Nanobody swaps against a UPF0235 protein

The target is UPF0235 protein ASE94_05530 from Devosiaceae: MLSLRVTPNAGRDAIDGIEQRDDGTAVLRLRVSAVPDKGKANAAVLALLAKSLSIPKSSLTLVSGELSRFKTVHVVGDIDILVSRLSTLG

The starting nanobody is: QVQLQESGGGLVQAGGSLRLSCAGSGRDSVFFREAWFRQAPGKEREFVSSIYLSGGRTVYRDSVKGRFTIARDNAANAVYLQMNSLKPEDTAVYYCAAALLVGAMDYWGQGTQVTVSS

Computed backbone of the complex, before any changes:
């Protein structure tokens, strides 16, 4: 599971890095240029993740936060590879 | 099955030092993030410190900054919490925790008691 904080309607698509919250949880911050239309922003988020992690988009499923800037995405794949790729972001 | 085991707790006088250790077993994978939490009797569990796999980034609760240091020993597959200048308010059960990816913690240890006497 990946926890995200999404900024829609940005100047470009980008992964900004890891933010740790006060309760000890963490989120991956990312921006998409798509407008905050429900389907468009969510599709752009999944596409950006797939590209940044070098995995098929079909490996990603939005689990919660469809209407929220805070989203949870399920990722199918080798955990060690995903950890390594996430460690190179931000 | 991943298991986390804390050690190093005990009784210490105020101003003293302790080093907690967290050993992982049951897998060969690395964690994206490891952390220490603590819980005093009658209080909610609270975040203490975390360390990230990438670059060794560390985060500390404000009340422990400058007194506690988190570090990872990859060769030993262990995480440490060096606690200096201990205060009675640091008395709690300390828990080691680990997250596979970004988000909440996936695995928790059973806890080790730290008691700081005045």
């Amino acid at each position: 599971m990946l926890s995200l904080r999404v900024t829609p309607n940005a100047g470009r698509d980008a992964i900004d890095g890891i933010e740790q919250r006060d309760d000890g949880t963490a989120v991956l911050r990312l921006r998409v240029s798509a407008v905050p239309d429900k389907g468009k922003a969510n599709a752009a988020v999944l596409a950006l993740l797939a590209k940044s992690l070098s995995i098929p988009k079909s490996s990603l499923t939005l689990v919660s936060g469809e209407l929220s800037r805070f989203k949870t995405v399920h990722v199918v794949g080798d955990i060690d590879i995903l950890v390594s790729r996430l460690s190179t972001l931000g | 099955q991943v298991q986390l085991q804390e050690s190093g707790g005990g009784l210490v006088q105020a101003g003293g030092s302790l080093r907690l250790s967290c050993a992982g077993s049951g897998r060969d994978s690395v964690f994206f993030r490891e952390a220490w939490f603590r819980q005093a009797p009658g209080k909610e569990r609270e975040f203490v410190s975390s360390i990230y796999l990438s670059g060794g980034r560390t985060v500390y609760r404000d009340s422990v900054k400058g007194r506690f240091t988190i570090a990872r020993d990859n060769a030993a597959n262990a995480v440490y919490l060096q606690m200096n200048s201990l205060k009675p308010e640091d008395t709690a059960v300390y828990y080691c925790a680990a997250a596979l990816l970004v988000g909440a913690m996936d695995y928790w240890g059973q806890g080790t008691q730290v008691t700081v006497s005045s």

The target's site combines strand residues, including L2, S3, I18, Q20 and G24 to L28, with a helical face running from I79 to S87. Numbering is sequential along each chain, without an antibody scheme. All structures and binding outcomes here are computed, not measured. Every swap is in the binder, and each candidate is compared with the parent sequence, the best design so far.

Binder V30 in CDR1 rests on target V83, while V102 in CDR3 meets target L2, I18, A26 to L28 and L86 and makes a backbone hydrogen bond to S3. Is V30P+V102P predicted to attach better? Yes, and it becomes the parent sequence. P30 only grazes V83, while P102 keeps L2, I18, V27 and the S3 bond. Proline may stiffen the loops, though neither swap is isolated.

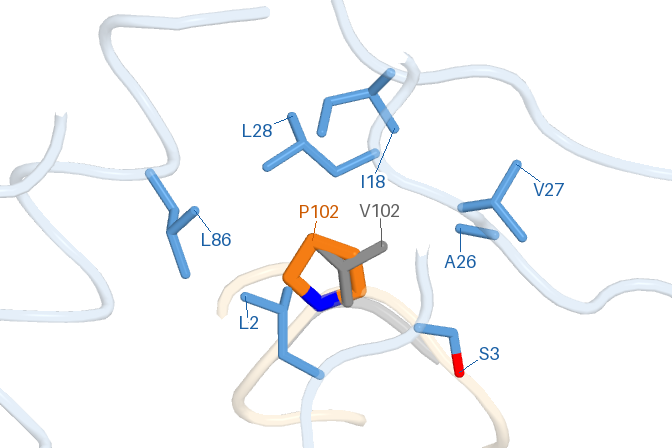
V102P beside target L2, S3, I18 and V27, with the old side chain gray, the new one orange and target residues blue. Each close-up shows one of several predicted models, with close polar atoms joined by dashes; the description keeps to bonds found in a majority of the models.

Binder P30 grazes target V83, and L100 in CDR3 leans on target I79. Does P30T+L100I retain less predicted affinity? Yes, it retains less. T30 meets V83 and I100 keeps I79, but binder R27 and S29 lose their bonds to target D80, and binder L53 leaves target S87. Those losses may outweigh the added contact.

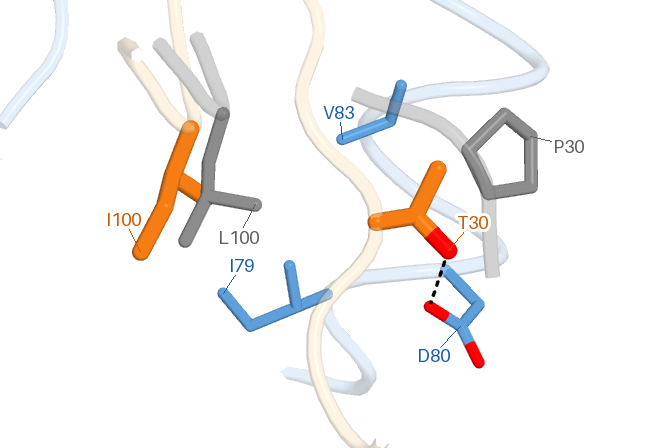
P30T+L100I near target I79, D80 and V83.

Binder S29 hydrogen-bonds to target D80, F31 brushes V83, L101 lies against M1, I79 and L86, and G103 pairs its backbone with A26. Is S29H+F31Y+L101Q+G103Q predicted to be worse at binding? Yes, far worse, with no reliable placement on the target. Polar glutamine may suit the greasy patch at 101 poorly, but any of the swaps could contribute.

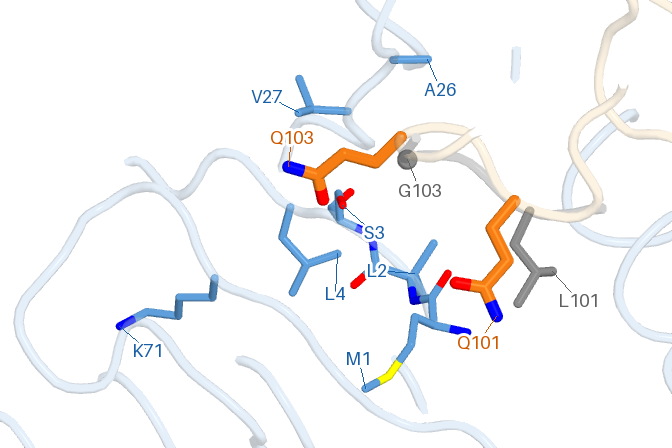
L101Q+G103Q laid onto the parent's pose, near target M1, L2, S3 and A26.

Binder R33 bonds to the target's G24 backbone and touches T25 and A26. In CDR2, Y52 meets target I18 and bonds to Q20, and L53 touches S87, while G103 pairs with A26. Should we expect R33K+Y52S+L53V+G103R to attach better? No, far less well, and its position is uncertain. Losing the tyrosine ring or the glycine could each explain this.

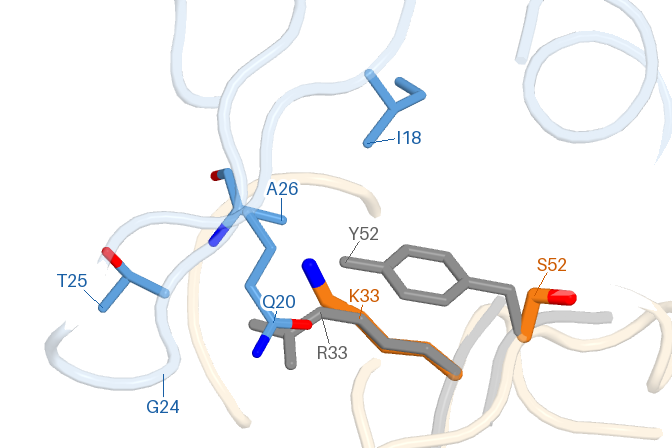
R33K+Y52S laid onto the parent's pose, near target I18, Q20, G24 and A26.

Binder Y52 spans target I18 and Q20, and L101 covers target M1, I79 and L86. Does Y52K+L101S hold less computed affinity? Yes, much less, and no dependable binding arrangement emerges. Both swaps replace a large, mostly nonpolar side chain with a polar one, probably leaving hydrophobic surface poorly covered.

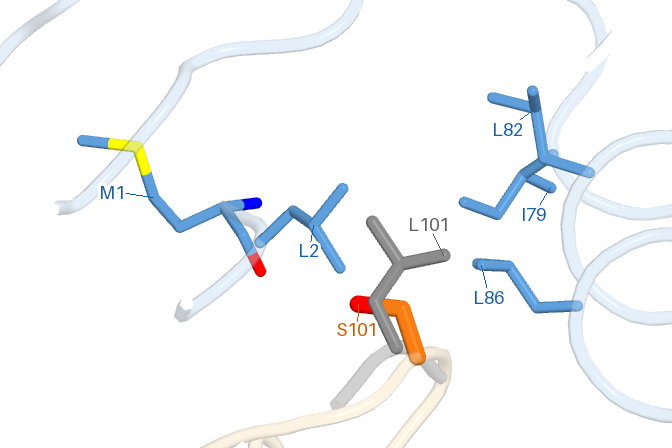
L101S laid onto the parent's pose, near target M1, I79, L82 and L86.

Binder S50 in CDR2 hydrogen-bonds to target Q20, and L101 sits against the target's hydrophobic patch. Is S50N+L101D a worse binder in the prediction? Yes, by a wide margin, with no trustworthy docking. Burying aspartate's charge is likely costly, although asparagine may also disturb the Q20 bond.

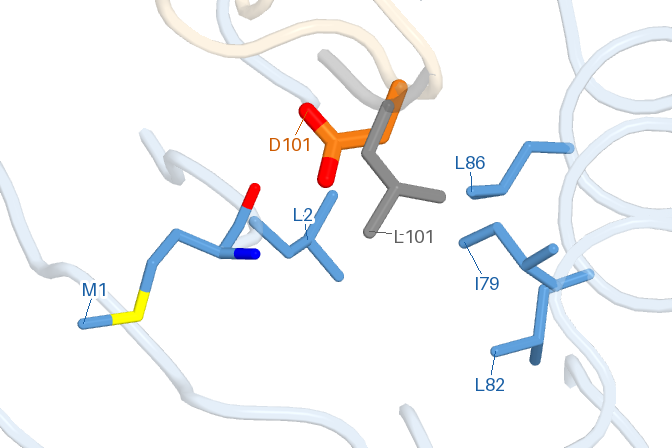
L101D laid onto the parent's pose, near target M1, I79, L82 and L86.

Binder F31 hardly reaches target V83, while S50 bonds to target Q20. Is F31W+S50G expected to attach better? No, far less well, and it cannot be placed with confidence. Glycine removes the hydroxyl available to Q20, and bulky tryptophan might reshape CDR1.

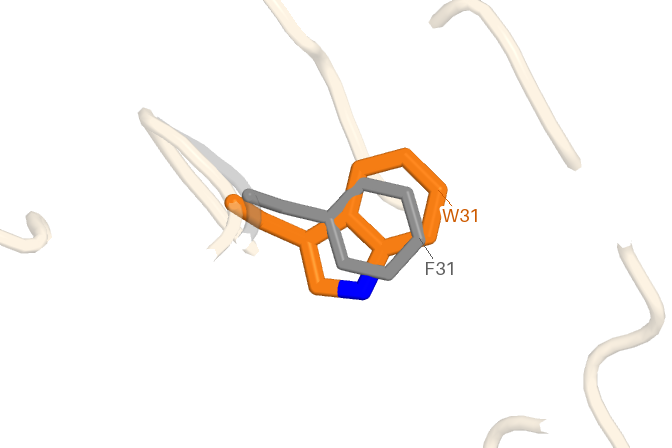
F31W, with no target residue close enough to be drawn.

Binder G103 meets target A26 through a backbone hydrogen bond. Does G103L alone retain less modelled affinity? Yes, much less, with no settled position on the target. This pairing may need glycine's small size or its freedom to adopt unusual backbone angles.

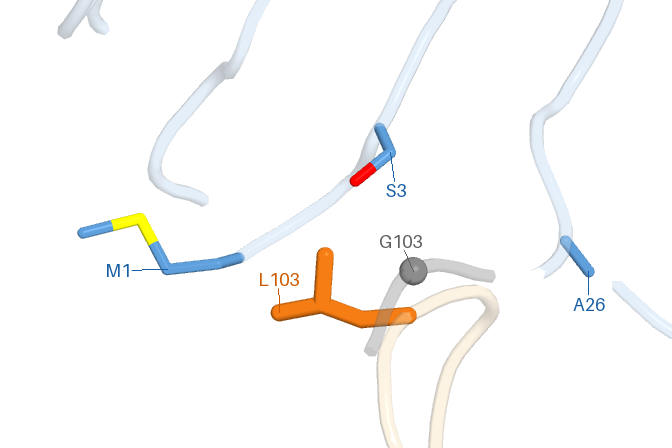
G103L near target M1, S3 and A26.

Binder R33 bonds to the target's G24 backbone and lies along T25 and A26. Is R33Q predicted to bind worse? No, it is better, and becomes the parent sequence. Q33 keeps the G24 bond but gives up T25 and A26. Binder Y52 and P102 now reach A26, while framework F37 leaves G24. The shorter, neutral side chain may let its neighbors settle closer.

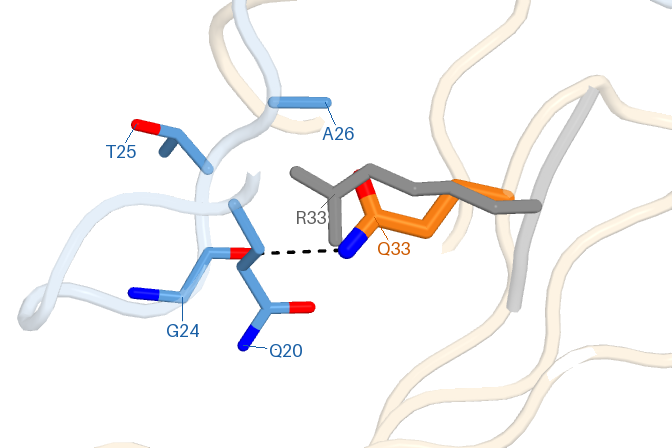
R33Q near target Q20, G24, T25 and A26.

Binder G103 still pairs with the target's A26 backbone. Is G103K predicted to attach better? No, far less well. K103 keeps that bond and adds target M1, and binder L101 gains target L2, so the contacts do not explain the drop. As with leucine, a side chain here may strain the loop.

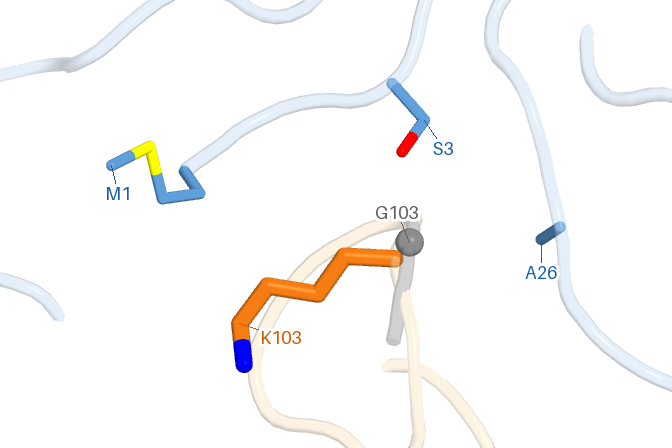
G103K near target M1, S3 and A26.

Binder S50 bonds to target Q20, L53 touches S87, L100 touches I79 and G103 pairs with A26. Does S50R+L53F+L100V+G103T keep less predicted affinity? Yes, far less, and its placement is unreliable. Replacing G103 may be enough, though arginine could also crowd Q20.

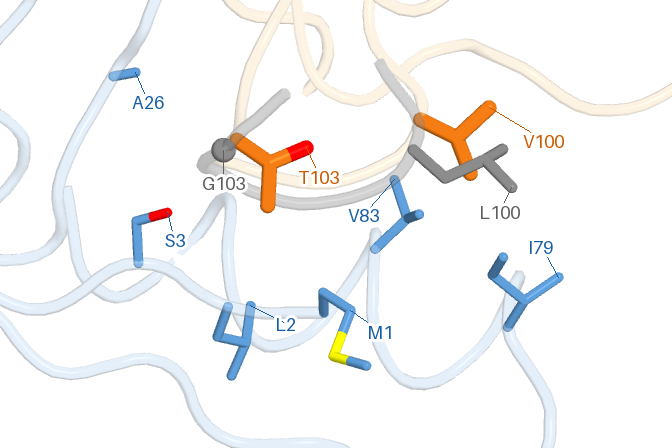
L100V+G103T near target S3, A26, I79 and V83.

Binder S29 bonds to target D80, F32 covers I18, L86 and S87, Y52 bonds to Q20 and touches A26, and A104 skims T25. Is S29Y+F32L+Y52V+A104L computed to bind worse? Yes, far worse. Y29 and V52 touch D80 and Q20 without hydrogen bonds, L32 keeps the old partners, and L104 finds no lasting contact. Binder F47 shifts from target Q20 to D22 and D23, and binder R57 gains a bond to Q20. Losing the rings at 32 and 52 may loosen the fit.

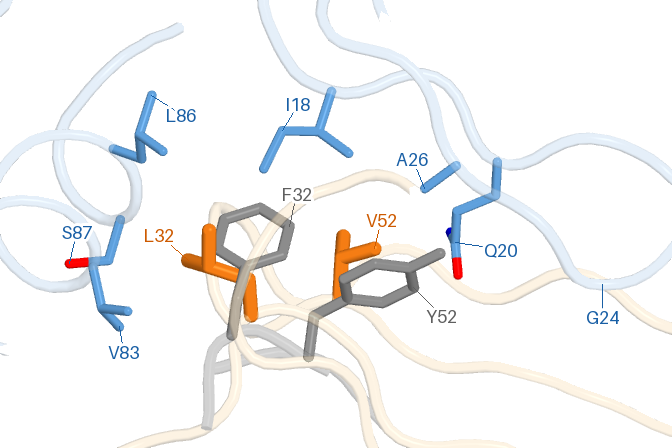
F32L+Y52V near target I18, Q20, A26, L86 and S87.

Binder S29 bonds to target D80, F31 brushes V83, L101 touches I79 and L86, and M105 in CDR3 just reaches G24. Should we expect S29G+F31Y+L101Y+M105F to attach better? Yes, and it becomes the parent sequence. Y101 spreads across target M1, V75, L82, V83 and L86, F105 lies on G24 and T25, and binder Q33 gains a bond to Q20. G29 and Y31 make only glancing contact. Broader aromatic coverage plausibly outweighs the lost D80 bond, though no swap is tested alone.

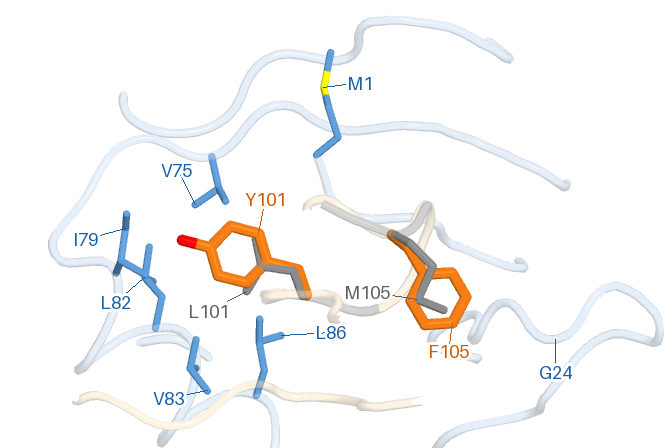
L101Y+M105F near target M1, G24, V75, L82, V83 and L86.

Binder L53 touches target S87, and Y101 covers target M1, V75, L82, V83 and L86. Does L53I+Y101R retain less predicted affinity? Yes, much less. I53 keeps S87, but R101 reaches only M1 and L2, and binder F32 loses S87. Arginine's departure from the helix is the likelier cause, consistent with the other polar replacements at 101.

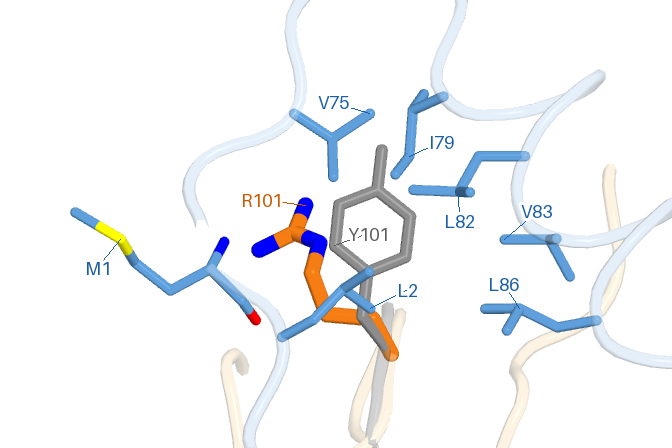
Y101R near target M1, L2, V75, L82, V83 and L86.

Binder F32 bridges target I18 and helix residues L86 and S87. Is F32M predicted to be worse at binding? Yes, far worse, with no convincing placement. Methionine is hydrophobic too, so the flat, rigid ring probably matters, which also fits the candidate carrying F32L.

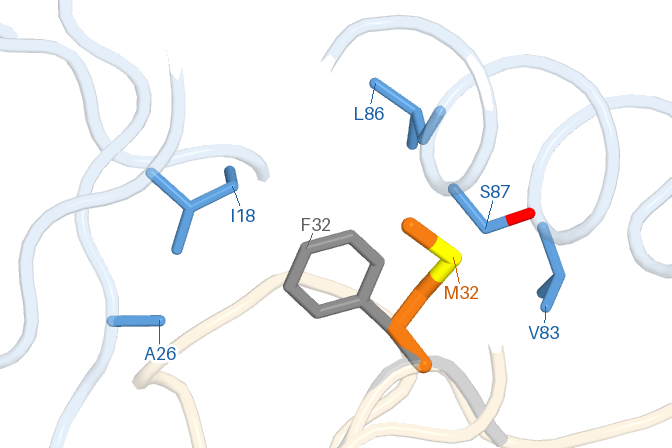
F32M laid onto the parent's pose, near target I18, L86 and S87.

Binder R27 in CDR1 forms a salt bridge with target D80. Is R27L expected to attach better? No, far less well. L27 has no persistent contact with the target, suggesting that the charge pair helps anchor CDR1 to the helix.

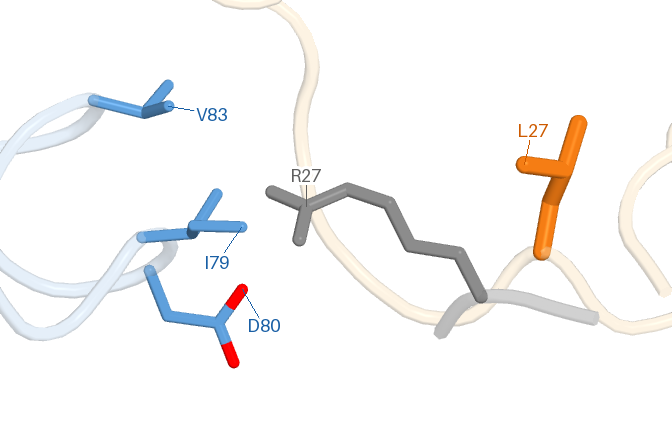
R27L near target I79, D80 and V83.

The best design carries S29G+V30P+F31Y+R33Q+L101Y+V102P+M105F. It has a confidently modelled interface and is predicted to bind far better than the start: QVQLQESGGGLVQAGGSLRLSCAGSGRDGPYFQEAWFRQAPGKEREFVSSIYLSGGRTVYRDSVKGRFTIARDNAANAVYLQMNSLKPEDTAVYYCAAALYPGAFDYWGQGTQVTVSS

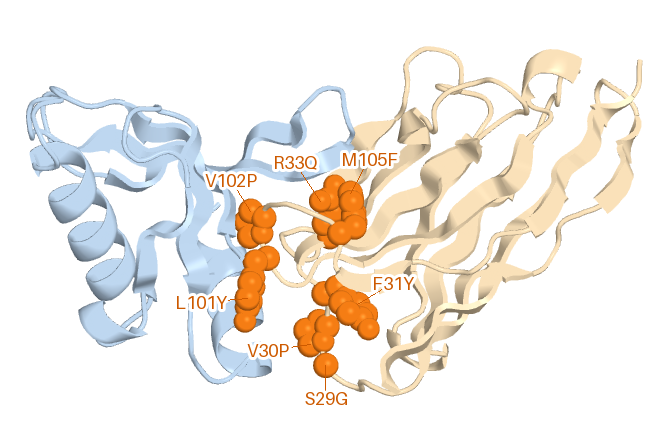
The final complex, with the target pale blue, the binder pale orange and side chains that differ from the start as orange spheres.

The predictions favor a binder that covers this target's hydrophobic surface with rings: phenylalanine at 32 across target I18, L86 and S87, and a large nonpolar or aromatic residue at 101, with tyrosine in the best design. They favor glycine at 103 for backbone pairing with target A26, arginine at 27 opposite target D80, and glutamine over arginine at 33 beside target G24. With less certainty, since these positions change only alongside others, they support P102 against the target's strands, F105 on its G24 and T25, and S50 and Y52 bonding to its Q20. They argue against a side chain at 103, small polar or charged residues at 101, losing the ring at 32 or 52, and breaking the salt bridge to D80.